Engineer: An arginine on a helix of bacterial large ribosomal subunit protein uL11 sits amid this binding site. The target sequence is MAKHIIAVRRLILNAGKATPAYPVGPILGTYGINLGIFVKDYNAQTAALAGYEVPVEVTIYTDRSFTMRVLQPTVASLLRHAAGIKKGASEPGRQKAGRITREQLRHIAERKMAEFSVIDLAGAEKVVAGTASSMGIEITN

The starting binder is a nanobody, numbered sequentially along its chain: QVQLQESGGGLVQAGGSLRLSCAVSGIPVDSLDFYWYRQAPGKQRELVAIINKDGKAVYADSAKGRFTISRDNTKNTVYLQMDNLKPEDTAVYYCNAELYVLEYWGQGTQVTVSS

This is the structural model for those sequences.
């Protein structure tokens, strides 16, 4: 019997630090997949990405098996890293002192184009710039 | 120890074709996102084409309809087929690969299109 997809779910987790607790348990637990295997696999695949928020797309099948696709870190995580801002740390100049260059902005936009196969670099740049602005990150040249 | 080596550049007449190669060592090519960039003298480096690890291709406007990016997993190589070349395509072409946030660059190959 061929298996069929019953769900596709997307989660954003801290790289290397997934647990069966929230949000994994509530979102994926209803499908009866092995959460221990999922967490172990996610943490193994994202081990080198510590400090980033890394989305994963989970495809769940009728036999309760699953596949996963680890995506690029979130735009916010990429921007935070590029600007030198650490999440949760006490930062001198926490009041919007972070800066990135236009070139760094374009670079991040180009990497997100690869992930989603979008063809509009200008649009991708606008989205990334909007996220930088909402985080208080200054764009310089 | 991931290394990228470009080849296939050279001199070609306008309207001609070239196929650039980016040979990958140290990692399977289908685990990486690949980018072709180019830089003409005095100009900013620009994106030409992308092939992601799923095999999906994206093209800059300047490349659409003329260039094709592809990948051969058995030869561990990424290609850029460039057709109907124009003098404005003259540049150094670079392959670039990304494993999540780790980036690898080739040394570049010169493409010169004469009119």
């Amino acid at each position: 019997m061929a298996k069929h997809i019953i769900a596709v779910r997307r989660l954003i987790l801290n790289a290397g630090k997934a647990t069966p607790a929230y949000p994994v348990g509530p979102i994926l637990g209803t499908y009866g997949i092995n959460l221990g295997i999922f967490v172990k696999d996610y943490n193994a695949q994202t081990a080198a990405l510590a400090g980033y928020e890394v989305p994963v797309e989970v495809t769940i099948y009728t036999d309760r098996s699953f596949t996963m696709r680890v995506l690029q870190p979130t735009v916010a995580s990429l921007l935070r890293h590029a600007a030198g801002i650490k999440k949760g740390a006490s930062e001198p100049g926490r009041q919007k002192a972070g800066r990135i260059t236009r070139e760094q902005l374009r670079h991040i936009a180009e990497r997100k184009m690869a992930e989603f196969s979008v063809i509009d670099l200008a649009g991708a740049e606008k989205v990334v710039a909007g996220t930088a602005s909402s985080m208080g990150i200054e764009i310089t040249n | 120890q991931v290394q990228l080596q470009e080849s296939g550049g050279g001199l070609v007449q306008a309207g001609g074709s070239l196929r650039l190669s980016c040979a990958v060592s140290g990692i399977p090519v289908d685990s990486l996102d690949f980018y072709w960039y180019r830089q003409a003298p005095g100009k900013q480096r620009e994106l030409v084409a992308i092939i992601n690890k799923d095999g999906k291709a994206v093209y800059a406007d300047s490349a659409k309809g003329r260039f094709t990016i592809s990948r051969d997993n058995t030869k561990n190589t990424v290609y850029l087929q460039m057709d109907n070349l124009k003098p404005e395509d003259t540049a150094v072409y670079y392959c670039n690969a990304e494993l999540y946030v780790l980036e690898y660059w080739g040394q570049g190959t010169q493409v010169t299109v004469s009119s």

Analyst: That is the target's Arg111, met by the binder's Tyr35, Tyr37, Asn96 and Glu98. The binder's CDR2 lies against the target's Met113 and Ala114, while CDR3 reaches Leu49. Every structure and outcome here comes from computation, with nothing measured in a lab.

Engineer: Each candidate makes substitutions in the incumbent, the best binder so far. Gain, loss or no change from Val58 to Lys in CDR2?

Analyst: A predicted gain. Valine rests against the target's Ser117 and Ile119. Lysine instead lies along Met113 and Phe116 and hydrogen-bonds to the backbone of Met113, Glu115 and Val118. A helix ends here, and its exposed carbonyls probably suit an amine. This becomes the incumbent.

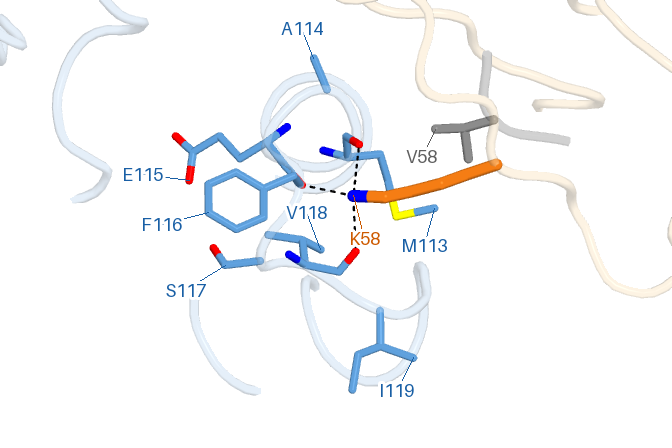
Val58 to Lys beside target residues Met113 through Ile119, with the old side chain gray, the new one orange and the target blue. The close-ups each come from a single predicted structure, whose polar contacts are dashed; some don't hold up in repeat predictions, and the text doesn't count them.

Engineer: Is Val101 to Trp with Leu102 to Thr, both in CDR3, worth it?

Analyst: Probably not; binding is predicted to fall. Valine touches the target's Leu49, Tyr52 and Pro73. Tryptophan keeps Pro73 and trades the others for Gln72, Leu78 and Arg111. Neither residue at binder position 102 makes a lasting contact, so the cause is unclear.

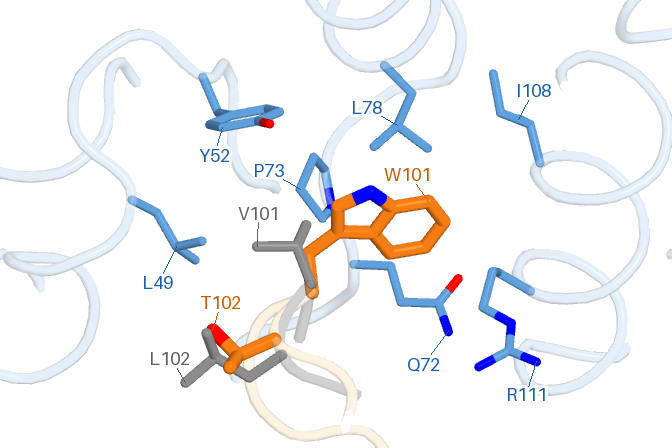
Val101 to Trp and Leu102 to Thr, with target Leu49, Tyr52, Pro73 and Leu78.

Engineer: Rank Lys58 to Leu plus Val101 to Lys against the incumbent.

Analyst: The incumbent is predicted to bind far more strongly, and the candidate has no reliable placement. Leucine cannot make Lys58's hydrogen bonds to the target backbone, and the new lysine brings charge toward the target's nonpolar Leu49 and Pro73. Either could hurt.

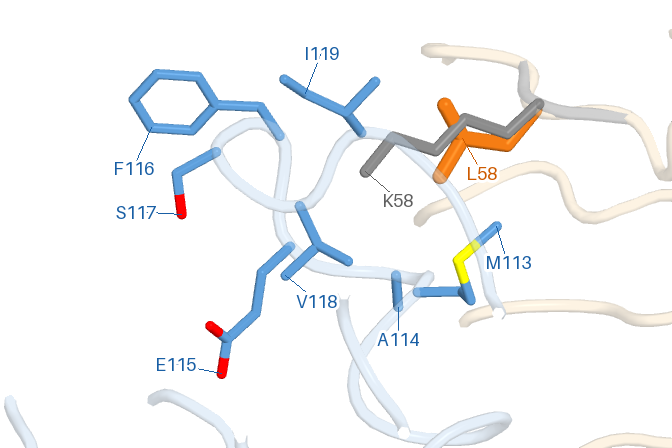
Lys58 to Leu, overlaid on the incumbent's pose, near target Met113, Glu115 and Val118.

Engineer: Gain, loss or no change from Asn52 to Asp in CDR2 and Tyr100 to Arg in CDR3?

Analyst: A large predicted loss, with the binding mode uncertain. Asn52 hydrogen-bonds to the backbone of the target's Ala114, and aspartate lacks its donor group. Tyr100 covers the target's Leu49 and Val70, a greasy surface that may suit arginine poorly.

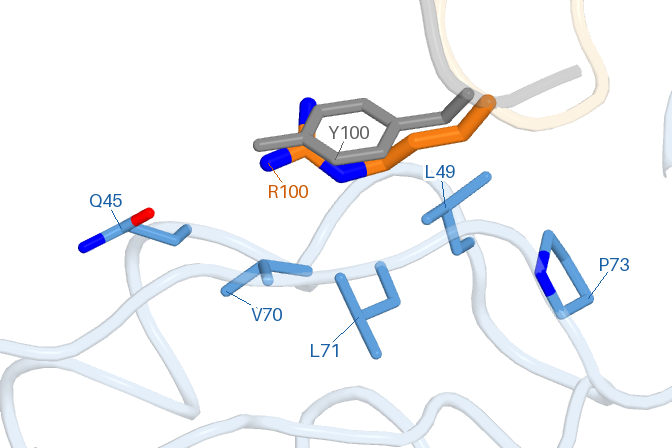
Tyr100 to Arg, with target Gln45, Leu49 and Val70.

Engineer: Would Ile50 to Leu and Asn52 to Tyr, both in CDR2, pay off?

Analyst: Probably not; expected binding falls sharply, and no convincing complex emerges. Ile50 sits against the target's Met113 and Ala114, with Asn52 also on Ala114. A shifted branch or a bulky ring might spoil that close fit.

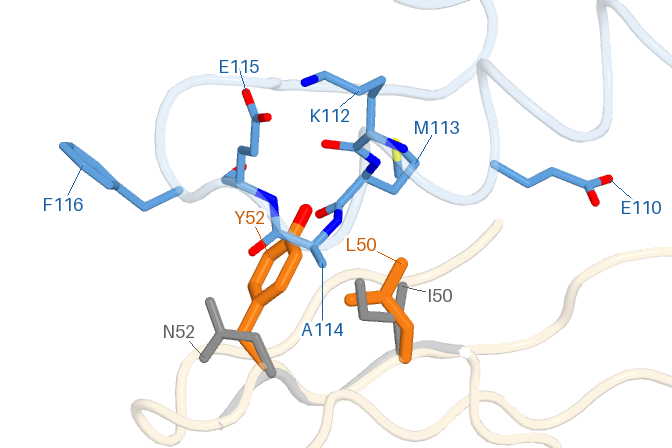
Ile50 to Leu and Asn52 to Tyr, overlaid on the incumbent's pose, near target Met113 and Ala114.

Engineer: Which binds more strongly, the incumbent or Tyr35 to Asp in CDR1 with Glu98 to Asp in CDR3?

Analyst: The incumbent, by a wide predicted margin; the candidate's position is unresolved. Both original residues lean on the target's Arg111. Tyr35 also hydrogen-bonds to its backbone, and Glu98 to the target's Gln72. Aspartates complement arginine's charge but may be too short here.

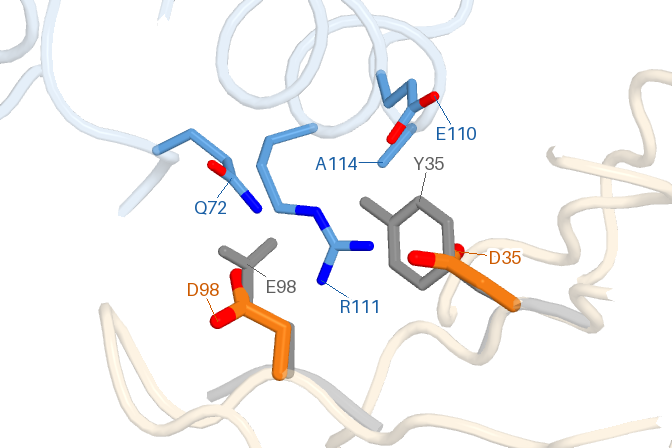
Tyr35 to Asp and Glu98 to Asp, overlaid on the incumbent's pose, near target Gln72 and Arg111.

Engineer: Gain, loss or no change from Lys56 to Ile in CDR2 and Asn96 to Tyr in CDR3?

Analyst: A large predicted loss, without a dependable pose. Lys56 touches the target's Phe116, and Asn96 hydrogen-bonds to Arg111. Tyrosine could crowd that arginine, though the isoleucine may contribute too.

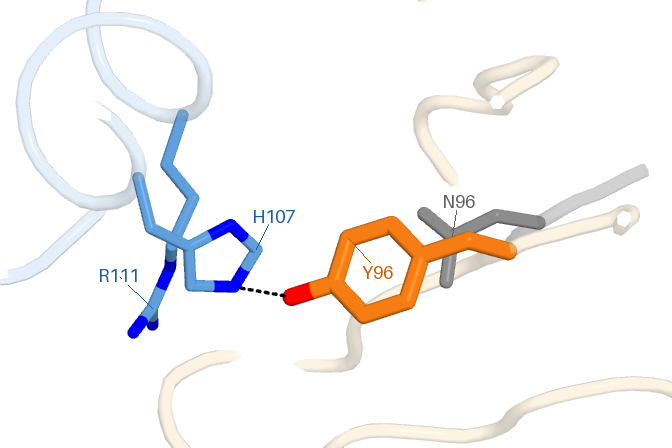
Asn96 to Tyr, with target His107 and Arg111.

Engineer: Are Asn52 to Leu and Asp54 to Leu in CDR2 worth having?

Analyst: Probably not; predicted binding drops steeply, and the docking is uncertain. Leucines can supply neither Asn52's hydrogen bond to the target's Ala114 nor Asp54's salt bridge with Arg69.

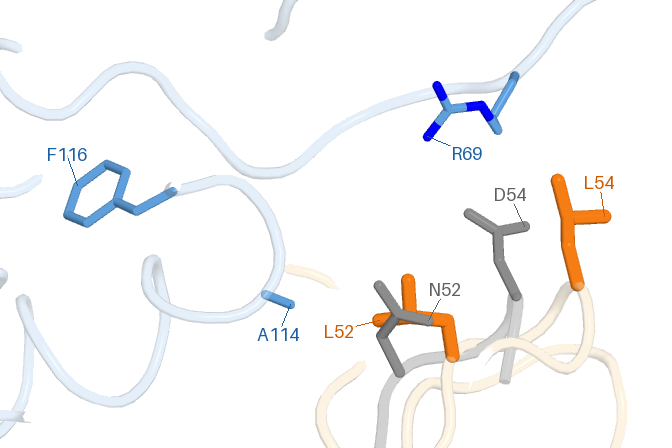
Asn52 to Leu and Asp54 to Leu, with target Arg69, Ala114 and Phe116.

Engineer: Rank Asp33 to Glu in CDR1 plus Val101 to Ile against the incumbent.

Analyst: The incumbent looks far stronger in prediction, and the candidate finds no trustworthy fit. Asp33 hydrogen-bonds to the target's Gln72 and touches Ala114, while Val101 sits by Leu49 and Pro73. Each substitution adds just one carbon, and the contacts don't explain so large a drop.

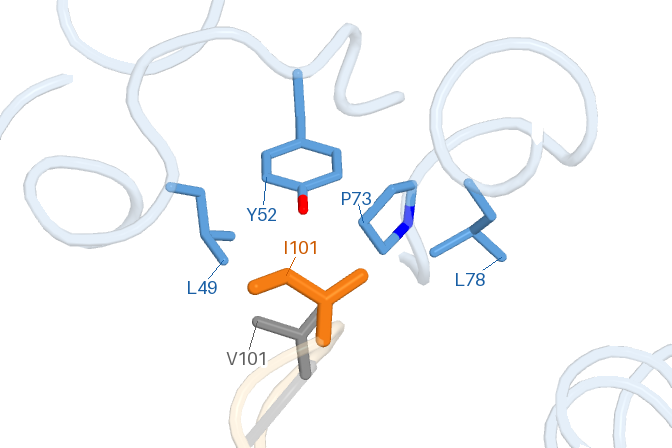
Val101 to Ile, with target Leu49, Tyr52, Pro73 and Leu78.

Engineer: Gain, loss or no change from Asp33 to Tyr and Ile50 to Thr?

Analyst: A predicted loss. Tyrosine gives up aspartate's hydrogen bond to the target's Gln72, but lies against Gln72, Ala114 and Glu115 and bonds to Glu115. Threonine keeps Ala114 and loses Met113. The binder's Asn52 also loses its backbone bond, and its Asp61 nears the target's like-charged Asp120. These costs may outweigh the new contacts.

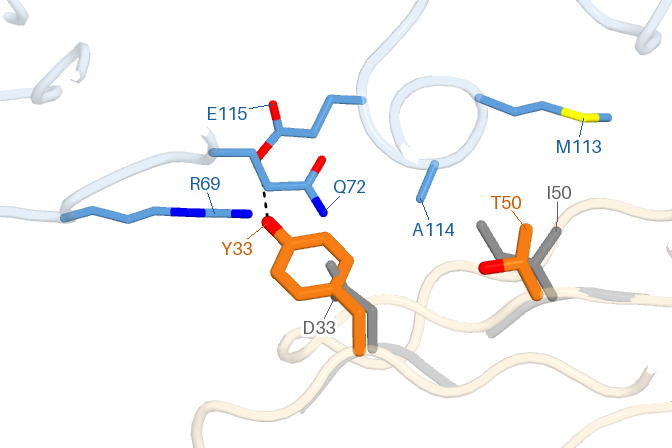
Asp33 to Tyr and Ile50 to Thr, with target Gln72, Met113, Ala114 and Glu115.

Engineer: Is Tyr35 to Glu with Val101 to Tyr worthwhile?

Analyst: Probably not; a large drop in binding is predicted, with no clear pose. Glutamate removes the ring lying on the target's Arg111 and may miss its backbone. Tyrosine adds bulk where valine meets the target's Leu49 and Pro73. Their effects can't be separated.

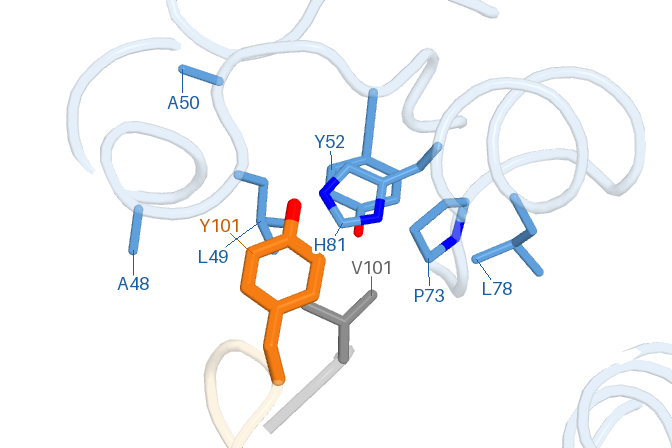
Val101 to Tyr, overlaid on the incumbent's pose, near target Leu49, Tyr52 and Pro73.

Engineer: How does Tyr35 to Gln with Glu98 to Leu rank against the incumbent?

Analyst: Far lower in predicted binding, with no settled arrangement. Leucine cannot make Glu98's hydrogen bond to the target's Gln72, and glutamine lacks a flat ring to lay against Arg111. Every Tyr35 replacement so far fares badly, though always alongside another substitution.

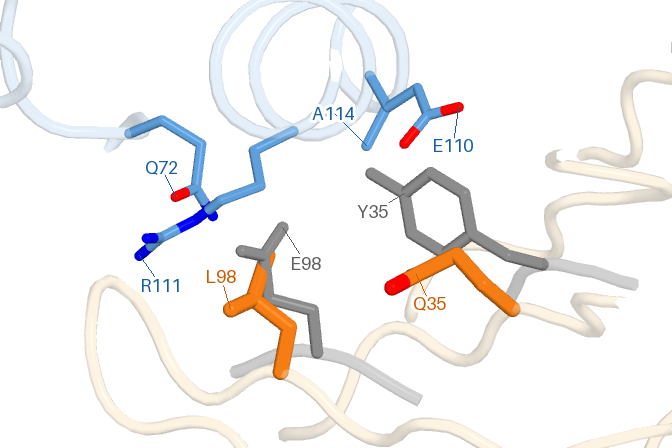
Tyr35 to Gln and Glu98 to Leu, with target Gln72, Arg111 and Ala114.

Engineer: Gain, loss or no change from Asn52 to Ser and Asp54 to Glu?

Analyst: A large predicted loss, and the placement is doubtful. Both stay polar, but serine may fall short of the target's Ala114 backbone, and glutamate changes the reach toward Arg69. Geometry may matter as much as chemistry.

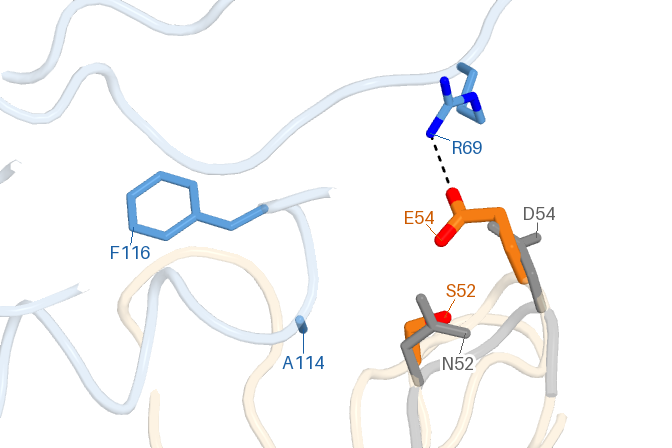
Asn52 to Ser and Asp54 to Glu, with target Arg69, Ala114 and Phe116.

Engineer: Would Lys53 to Asp in CDR2 and Glu103 to Ala in CDR3 help?

Analyst: Probably not; expected binding is much weaker, with no credible pose. Lys53 sits near the target's like-charged Arg69, so aspartate might ease repulsion. But alanine removes Glu103's hydrogen bond to the target's His107 and salt bridge with Arg111, plausibly a heavy cost.

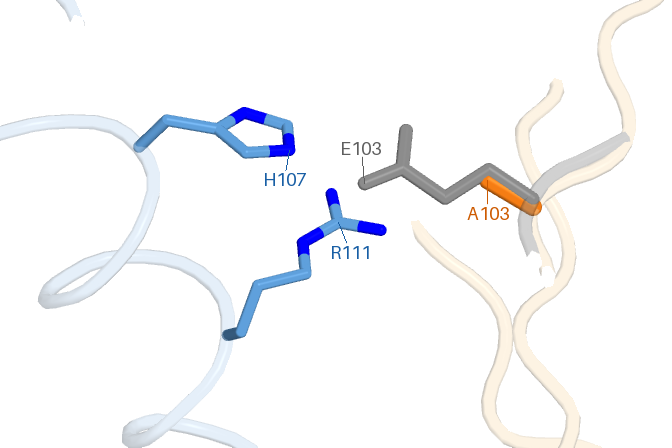
Glu103 to Ala, overlaid on the incumbent's pose, near target His107 and Arg111.

Engineer: Rank Asp33 to Asn plus Val101 to Trp against the incumbent.

Analyst: The candidate is predicted to bind more strongly. Asparagine keeps contact with the target's Ala114 but drops the Gln72 bond. Tryptophan leaves Leu49 and Tyr52 and spreads across Gln72, Pro73, Leu78, Ile108, Arg111 and Lys112. That broad packing may help, but the same tryptophan loses when paired with Thr102, so the credit belongs to the combination. Both substitutions carry forward.

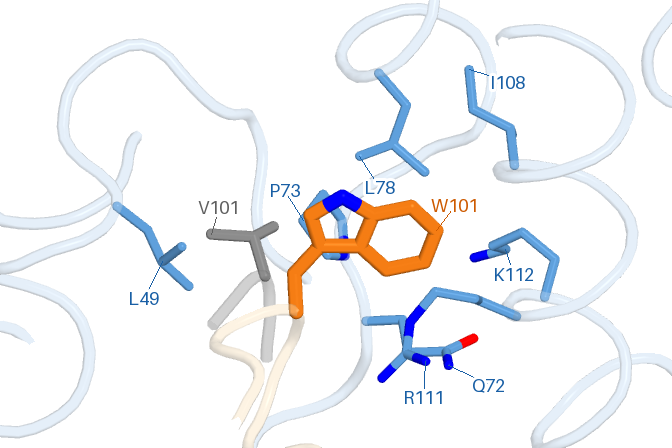
Val101 to Trp, with target Pro73, Leu78, Ile108, Arg111 and Lys112.

Engineer: Gain, loss or no change from Asp54 to Glu and Tyr100 to Trp?

Analyst: A large predicted loss. Glutamate preserves the salt bridge with the target's Arg69. Tryptophan keeps Val70 and touches Leu49, but loses tyrosine's hydrogen bond to Gln45, and the binder's Leu102 comes off the target's Ala48. Those losses may matter, though glutamate's extra length could too.

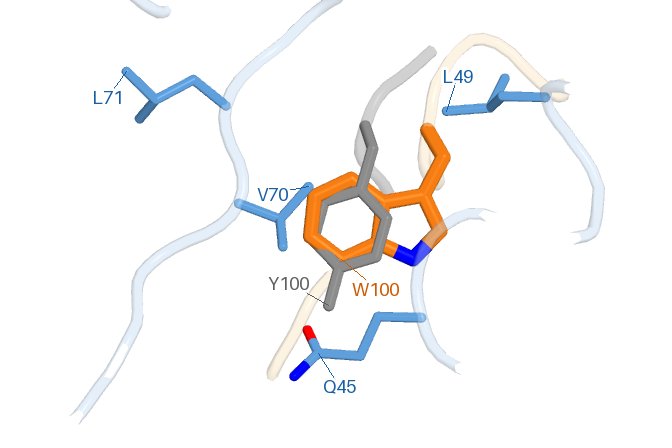
Tyr100 to Trp, with target Gln45, Leu49 and Val70.

Engineer: Is Lys53 to Arg with Glu98 to Ser worth it?

Analyst: Probably, yes; a gain in binding is predicted. Arginine retains lysine's contact with the target's Arg69 and bond to the Val70 backbone, and adds a salt bridge with Glu115. Serine gives up Gln72 and hydrogen-bonds to Arg111, which glutamate only rests against. Either new bond could help, and this becomes the incumbent.

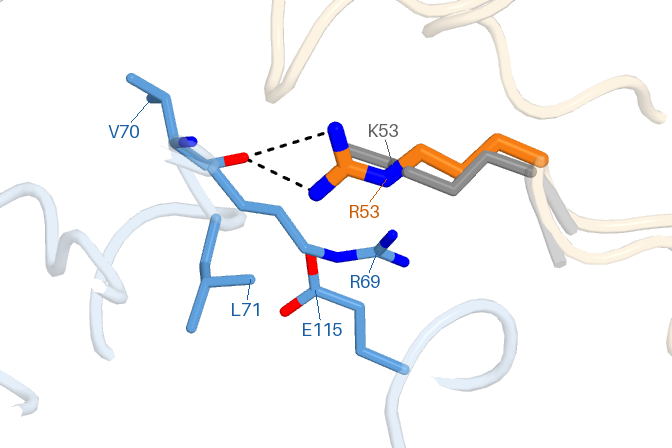
Lys53 to Arg, with target Arg69, Val70, Leu71 and Glu115.

Engineer: Which binds more strongly, the incumbent or Leu102 to Arg?

Analyst: Neither; the predictions look about equivalent. Leucine nestles against the target's Ala48 and Leu49, whereas arginine only grazes them, and the binder's Arg53 loses its salt bridge. Neither interaction seems decisive alone. The incumbent stays.

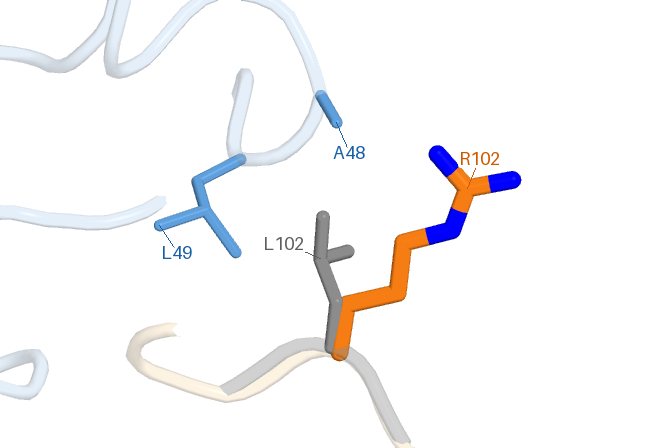
Leu102 to Arg, with target Ala48 and Leu49.

Engineer: Which design is best overall?

Analyst: The one carrying Asn33, Arg53, Lys58, Ser98 and Trp101. It has a confidently modelled interface and is predicted to bind far better than the start. Its sequence is QVQLQESGGGLVQAGGSLRLSCAVSGIPVDSLNFYWYRQAPGKQRELVAIINRDGKAKYADSAKGRFTISRDNTKNTVYLQMDNLKPEDTAVYYCNASLYWLEYWGQGTQVTVSS

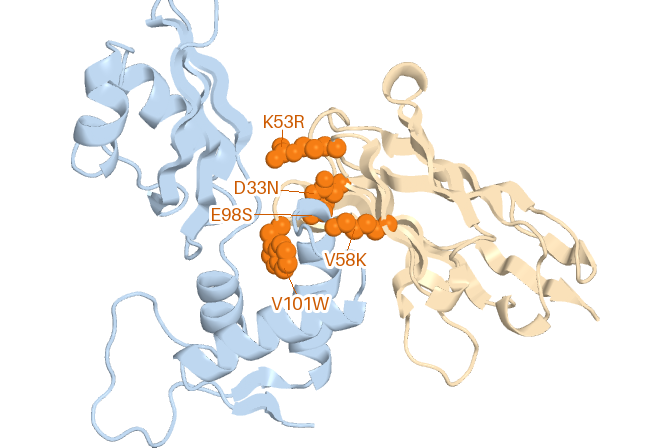
The final complex, with the target pale blue, the binder pale orange and side chains differing from the start as orange spheres.

Engineer: What does this target want from a binder?

Analyst: The predictions favor surrounding the target's Arg111 with the binder's Tyr35 ring, the small polar Asn96 and Ser98, and acidic Glu103. At the end of that helix they favor hydrogen-bond donors for the backbone: Asn52 and especially Lys58, the only gain traced to a single substitution. Nonpolar Ile50 covers the target's Met113 and Ala114, while the binder's Asp54 and Arg53 pair with the target's Arg69 and Glu115.

In CDR3 they favor Tyr100 against the target's Gln45, Leu49 and Val70, and, together with Asn33, a broad Trp101 against the target's Pro73, Leu78 and Ile108. Binder position 102 tolerates arginine as well as leucine.

They disfavor replacing Tyr35 or Asn52, stripping the acid from Asp54 or Glu103, and assuming that similar side chains are interchangeable. Those cautions all rest on paired substitutions, so each position's share remains uncertain.